The target, ribonuclease VapC from Micrococcales: MDYPVILLDTNVLIAPPAVWPAGAVLGSSIISLAELQHGIRSSASEEIRRNRVHRLAVWRELMDWILFDEHAAESYGELAARVKRLRPQHARSKDIMIAAQAHSLGIPLMTRNARDFEWVEDVVEILEAGD

The starting design, a 93-residue minibinder: RRRRRRESLEKLLEELADLARRSDDAAFALKVLKVLVKLFALFFDDDDDDDDDDDDLTFAIKIISHFIQYLEFRAENGGESSFAAYVRRRRRQ

Predicted starting complex, target first:
Amino acid sequence: MDYPVILLDTNVLIAPPAVWPAGAVLGSSIISLAELQHGIRSSASEEIRRNRVHRLAVWRELMDWILFDEHAAESYGELAARVKRLRPQHARSKDIMIAAQAHSLGIPLMTRNARDFEWVEDVVEILEAGD
Amino acid sequence: RRRRRRESLEKLLEELADLARRSDDAAFALKVLKVLVKLFALFFDDDDDDDDDDDDLTFAIKIISHFIQYLEFRAENGGESSFAAYVRRRRRQ
């Protein structure tokens, strides 16, 4: 099977694109689930919180949330060392962990902000989500 | 325009129901039912109905239109998603 296999960044789950790559096999990170749970608890209003709860409930029925396993940990060591050498303007730990998962699986990472991953684009393919 | 989006969602929900109805797999049929219940909750927890409906309709259309294919794959492959199968295969190497 030659369909693209793609890992989704958290911001793609929050704001999905209108068009997905043809035949794509989509997956998500347990780190993104943690970020979504944090977003629910940090909501500015009860209305926003309820909407986020319901949207996550839909995603949880349609998504596999890959765990951060030993292979991802090895990739994290490589990528975190790269971040330390390159000193990018902004590289959050969660971004490094998600990129490490994509790196360990040899698959692209789709995001709404490719600039967040400029420091890794030579070793992880970065796909920018459309509108 | 809202009516067109609502009609699109109704078509997608009918496709989901058809998949469940045609399935010999009780686990898959239960999965489809859970998706339908979650989608129902999204639209019928409606204290501020008019403000949220277009965003929620757009969200539902965007994700469901792709994931019908995903659910079909799971039905044909013993409940394992194609993504999970990829991860399992990759980790064997």

The site has three parts. Binder helix 2 lies along the target helix bearing His54, Val58 and Glu61. Helix 3 covers target Pro16, Trp20, Trp59 and Leu62, while helix 4 reaches a hydrophobic patch around target Val5, Ile66 and Ile107. All structures, and all verdicts on whether a mutation helps binding, are computed rather than measured. Each design is made from the best so far, called the reference, and compared with it.

The first design combines F67Y, F73H and R74H. Of the original residues, only Phe67 has steady contacts, with target Leu26, Trp59, Leu62 and Met63. Incorporating these mutations is predicted to boost affinity greatly, and the design becomes the reference. Tyr67 keeps only target Leu62, and His73 meets target Gly23. These contacts do not explain so large a gain.

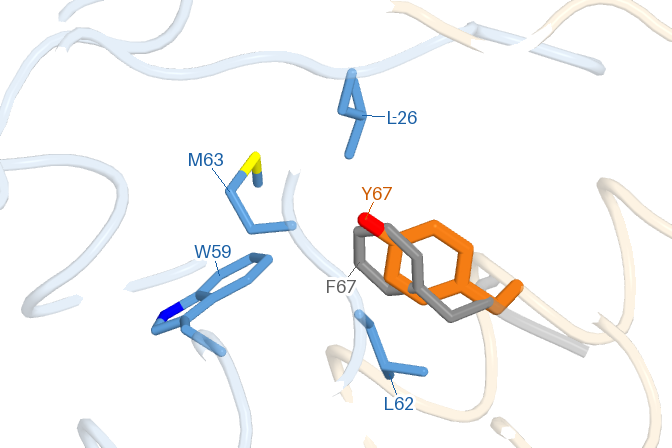
F67Y beside target Leu26, Trp59, Leu62 and Met63, with the old side chain gray, the new one orange and target residues blue. Throughout, dashed lines are the polar contacts of just the one model drawn; the discussion ignores those that don't recur across predictions.

Next come F43Y and H66W. Phe43 has no steady partner, whereas His66 touches target Trp20, Ala24 and Leu26. The variant is expected to bind more strongly, and both mutations are carried forward. Trp66 keeps a hydrogen bond to the target's Ala24 backbone and extends to its Leu62 and Met63. With Tyr43 unengaged, the larger ring's hydrophobic reach is the likelier cause, though it is not tested alone.

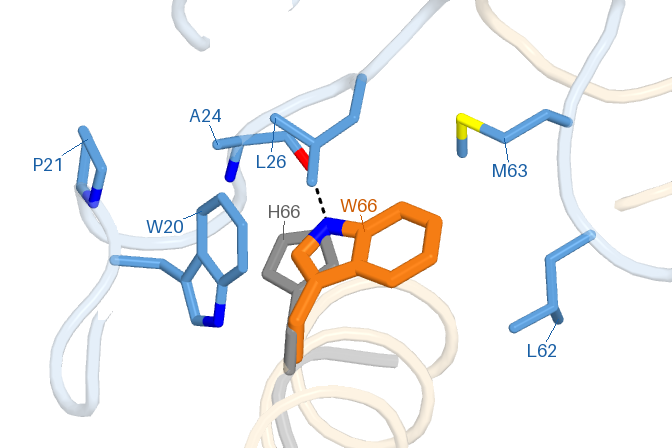
H66W among target Trp20, Ala24, Leu26, Leu62 and Met63.

K31R, V35A, F83R and R91K span two helices. Lys31 grazes the target, Val35 touches its Leu62, Phe83 sits on its hydrophobic patch, and Arg91 pairs with its Asp69. Introducing them sharply lowers predicted affinity. No reliable bound arrangement emerges, possibly because Arg83 would bury a charge among nonpolar groups.

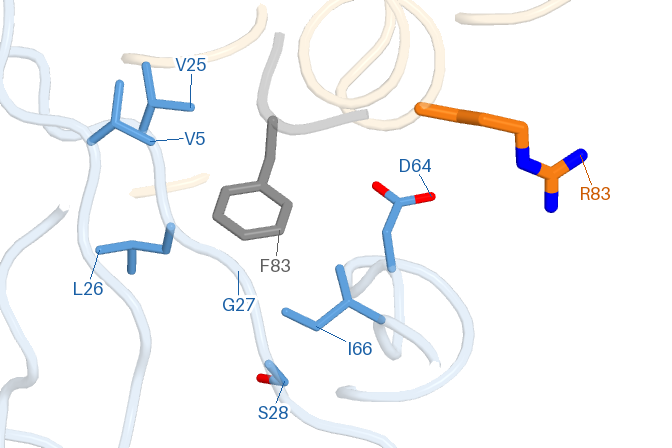
F83R laid onto the earlier pose, near target Val5, Val25 and Ile66.

K38L, A41V, F83H and R91Q revisit Phe83 and Arg91, along with Lys38, salt-bridged to target Glu61, and Ala41, which grazes target His54. Predicted binding is judged far worse. The binder shifts: Leu38 and Val41 meet target His54, His83 leaves the patch for target Asp64, and Gln91 disengages. Lost anchoring of helix 4 may be responsible.

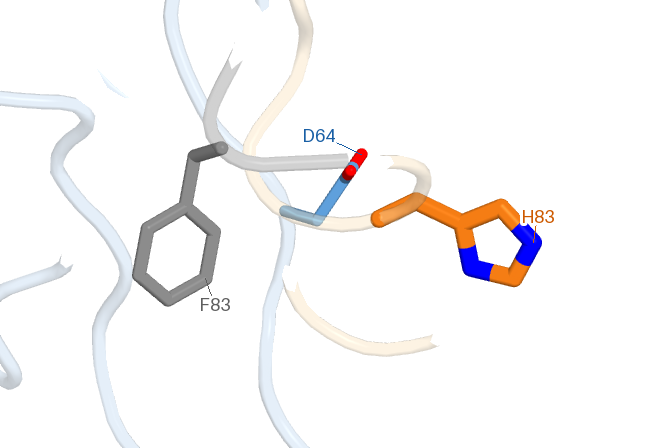
F83H beside target Asp64, with the old binder laid onto the new pose.

K62N and Y86F alter Lys62, which lies along target Pro16 to Ala18, and Tyr86, which hydrogen-bonds to the target's Leu105 backbone. The variant shows essentially unchanged binding in the model, so the reference stays. Asn62 reproduces the lysine's contacts, and Phe86 keeps its packing without the hydrogen bond. Both the charge and the hydroxyl appear dispensable.

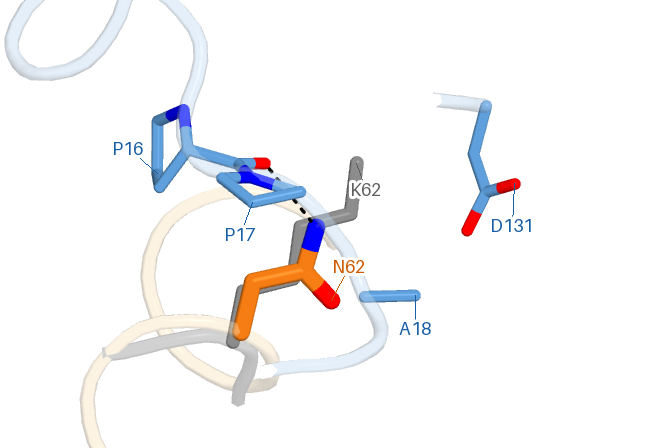
K62N beside target Pro16, Pro17 and Ala18.

A41L, D45L, I63D and Y86L come together. Besides Ala41 and Tyr86, they replace Asp45, which engages target Arg50 and His54, and Ile63, which rests on target Val58 and Trp59. The prediction is a large setback, with no dependable placement of the binder. A carboxylate at the nonpolar position 63 is one plausible cause, and loss of Asp45's polar bonds another.

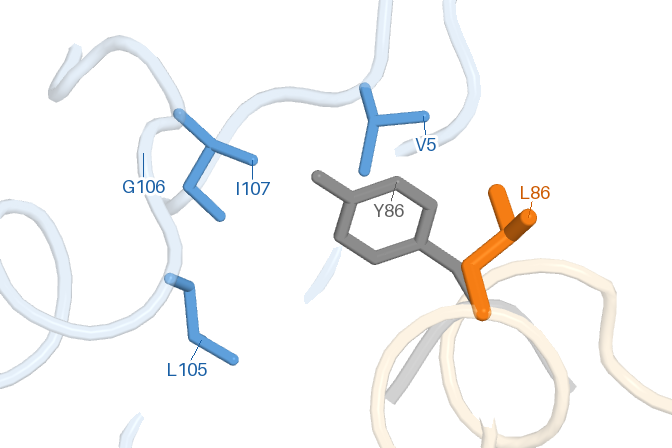
Y86L beside target Val5, Leu105 and Ile107.

D49A and Y67M change Asp49, which skims target Glu47, and Tyr67, which touches target Leu62. Incorporating them is predicted to reduce affinity greatly. Ala49 has no steady partner and Met67 still meets target Leu62, so local contacts explain little. Binder Asp45, Lys62 and Trp66 all lose polar interactions, suggesting an indirect effect.

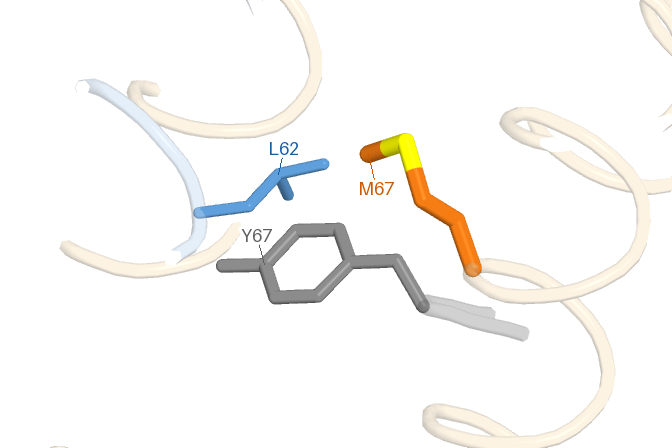
Y67M beside target Leu62.

F83Y and Y86H exchange the binder rings that share target Val5 and Ile107. The variant is expected to bind less strongly. Tyr83 trades target Val25 for Asp64, and His86 keeps its hydrogen bond to target Leu105 but stops packing against it. More polar rings probably suit this patch less well.

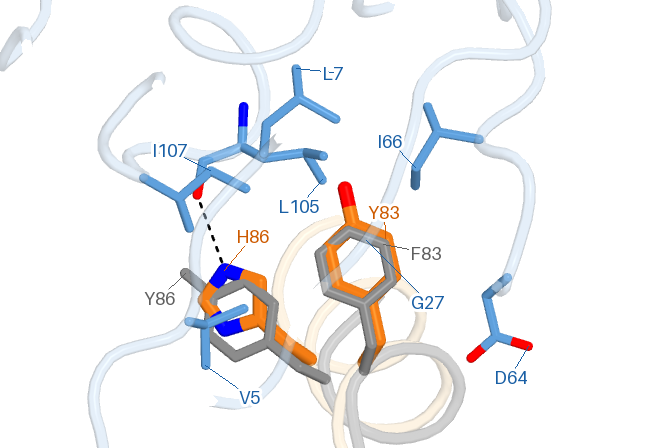
F83Y and Y86H among target Val5, Asp64, Ile66, Leu105 and Ile107.

K62Y, Q69D, S82L and Y86F return to Lys62 and Tyr86, adding Gln69, which brushes target Trp20 to Gly23, and Ser82, which touches target Val25. Introducing them leaves predicted affinity about level, and none is kept. Tyr62 and Phe86 retain most of the packing, Leu82 stays on target Val25, and binder Asp69 hydrogen-bonds to the target's Gly23 backbone. That bond may offset those lost at positions 62 and 86.

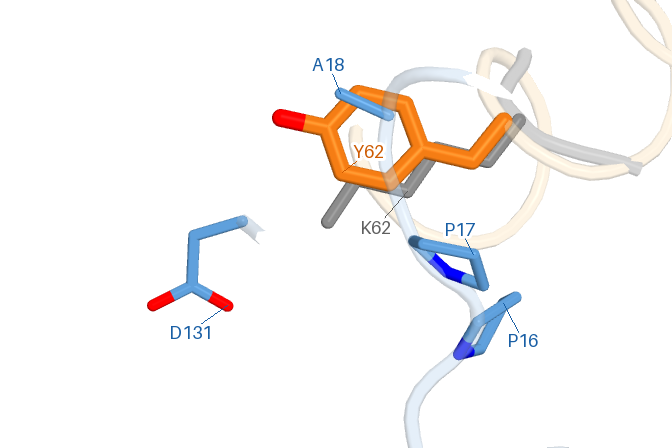
K62Y beside target Pro16, Pro17 and Ala18.

K34R, F83V and R90K affect Lys34 on target Glu61, Phe83 on the patch, and Arg90, bonded to the target's Leu105 backbone. Computed binding is judged worse. Arg34 gains a salt bridge, but Lys90 loses the hydrogen bond and Val83 no longer reaches target Val25, Leu26 or Ile107. Position 83 seems to need size as well as hydrophobicity.

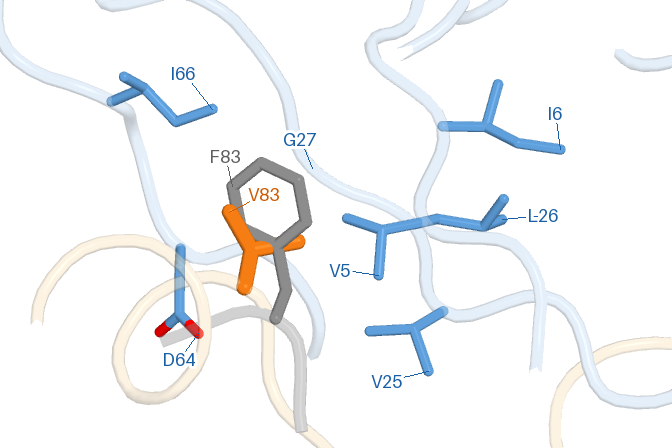
F83V among target Val5, Val25, Leu26 and Ile66.

D45G, I63V, Y67F and R91Y replace the residues paired with target Arg50 and Asp69, and those resting on target Trp59 and Leu62. The variant shows reduced binding in the model. Val63, Phe67 and Tyr91 remain in contact, but Gly45 does not. The salt bridges at positions 45 and 91 vanish, which may account for the decline.

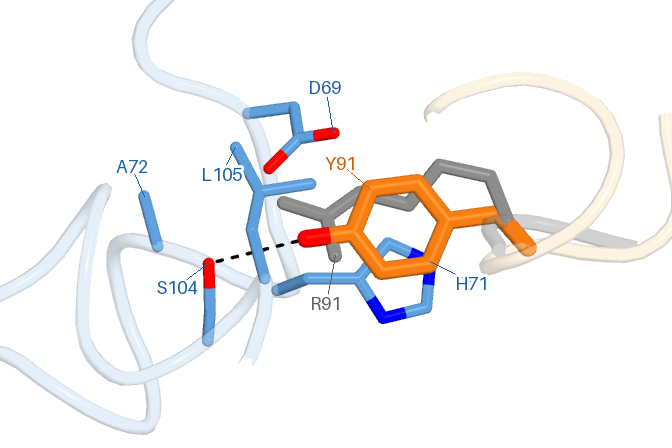
R91Y beside target Asp69, His71, Ser104 and Leu105.

D51L, K62N and Q69D change the unengaged Asp51, together with Lys62 and Gln69 along the target loop around Trp20. The predicted effect is neutral, and the reference stands. Leu51 finds no steady partner, Asn62 again mimics lysine, and binder Asp69 bonds to target Gly23, apparently to little benefit.

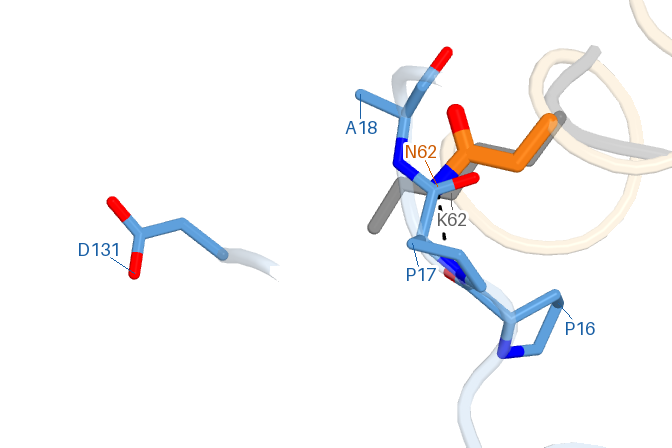
K62N with target Pro16, Pro17, Ala18 and Asp131.

H73R and S81R replace His73, which touches target Tyr3 and Gly23, and Ser81, which hydrogen-bonds to target Asp64. Incorporating them is predicted to reduce affinity. Both arginines settle on target Tyr3, which perhaps fails to repay the lost serine bond and Gly23 contact.

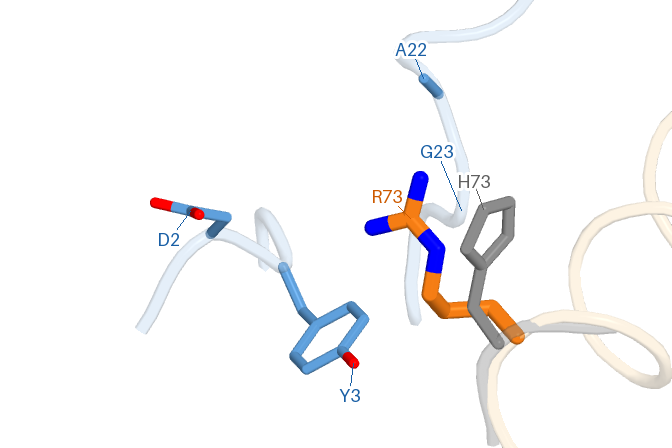
H73R beside target Tyr3, Ala22 and Gly23.

L39I, Q69S, Y70F and Y86W involve Leu39 on target Val58 and Tyr70 on target Val25, plus Gln69 and Tyr86. The variant is expected to bind about as strongly and is not adopted. Ile39, Phe70 and Trp86 keep their packing partners, and Ser69 bonds to target Gly23. Similar side chains seem interchangeable here, even though binder Ser81 loses its hydrogen bond.

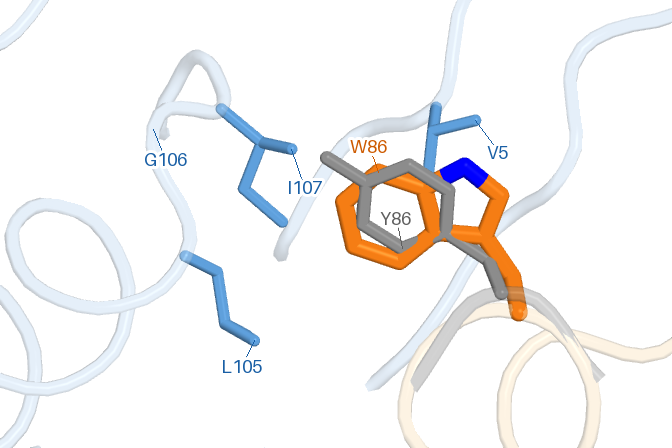
Y86W beside target Val5, Leu105 and Ile107.

D45G and S81H change the aspartate bonded to target Arg50 and His54 and the serine bonded to target Asp64. Introducing them lowers predicted affinity steeply. Gly45 makes no steady contact, and His81 turns to target Tyr3. Lost polar bonds are a likely cause, and glycine may also loosen helix 2.

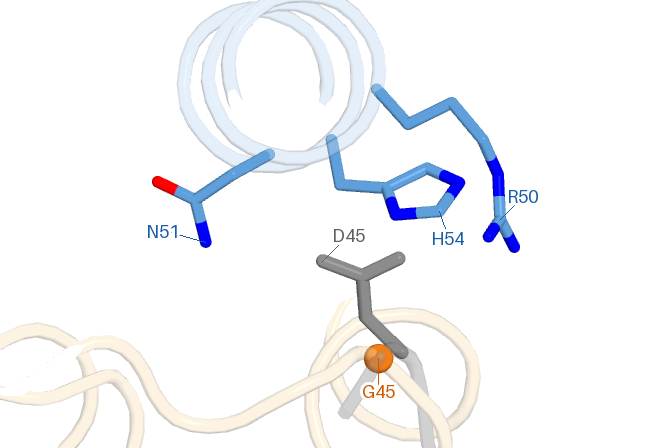
D45G beside target Arg50, Asn51 and His54.

D51L, I63V, Q69D and S82L recombine earlier mutations. Asp51 is unengaged, Ile63 touches target Val58 and Trp59, Gln69 brushes the target's loop, and Ser82 meets its Val25. Predicted binding is judged better, making this the reference. Leu51 now reaches target Ile48, Val63 keeps target Trp59, binder Asp69 bonds to target Gly23, and Leu82 stays on target Val25. Added nonpolar contact may help, but each mutation has appeared in a neutral or weaker design, so the credit belongs to the combination.

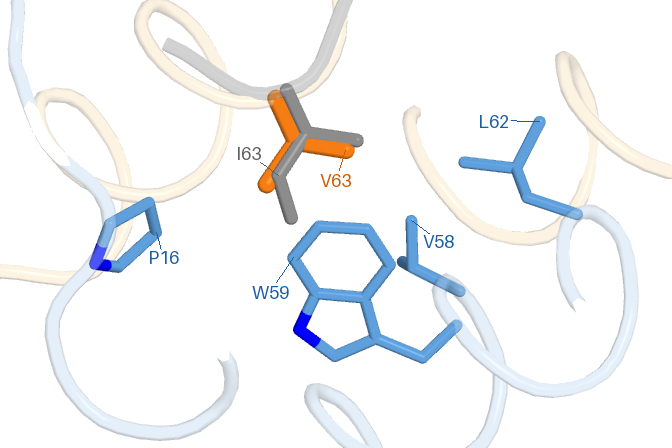
I63V among target Pro16, Val58, Trp59 and Leu62.

K34Q, D54N, D56L and Y86E alter Lys34 on target Glu61, Asp54 and Asp56, both bonded to target Arg55, and Tyr86 on the patch. The variant shows greatly reduced binding in the model. Gln34 and Asn54 largely disengage, Leu56 meets target His54, and Glu86 trades target Leu105 and Ile107 for Tyr3. Losing Asp56's salt bridge and bringing charge to the patch probably both cost.

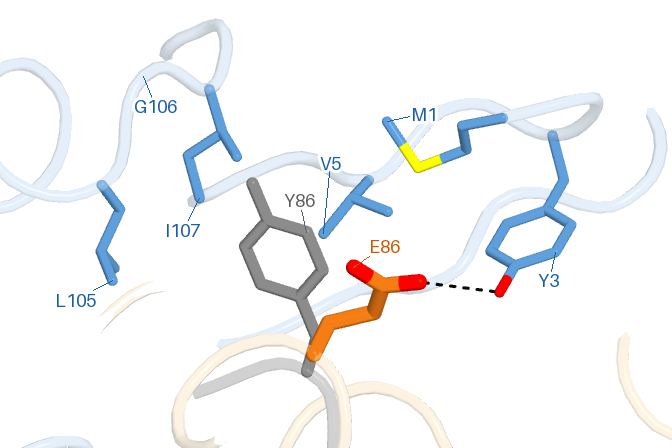
Y86E among target Tyr3, Val5, Leu105 and Ile107.

The best design overall carries F43Y, D51L, I63V, H66W, F67Y, Q69D, F73H, R74H and S82L. Its interface is modelled with confidence, and it is predicted to bind far better than the start.

Its sequence: RRRRRRESLEKLLEELADLARRSDDAAFALKVLKVLVKLFALYFDDDDDDLDDDDDLTFAIKVISWYIDYLEHHAENGGESLFAAYVRRRRRQ

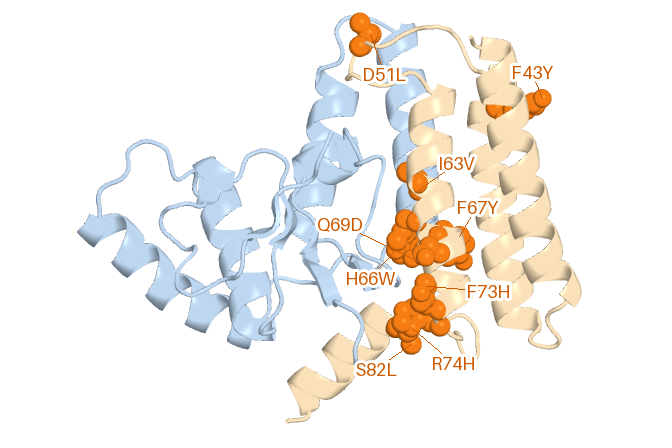
The final complex, with the target pale blue, the binder pale orange and side chains that differ from the start as orange spheres.

Because mutations come in groups, preferences at single positions remain inferences. The predictions favor an aromatic center on the binder: Phe83 on the hydrophobic patch, Trp66 between target Trp20 and Met63, and Tyr67 on target Leu62, accompanied by histidines at 73 and 74. Position 63 suits valine or isoleucine, and position 86 tyrosine, phenylalanine or tryptophan. Around this center, they favor keeping binder Asp45, Asp56, Ser81 and Arg91 opposite target His54, Arg55, Asp64 and Asp69, respectively, while binder positions 62 and 69 tolerate variety. They disfavor charge at binder positions 63, 83 and 86, a smaller or more polar replacement for Phe83, bulk at 81, and removal of the polar bonds made by Asp45, Asp56 and Arg91.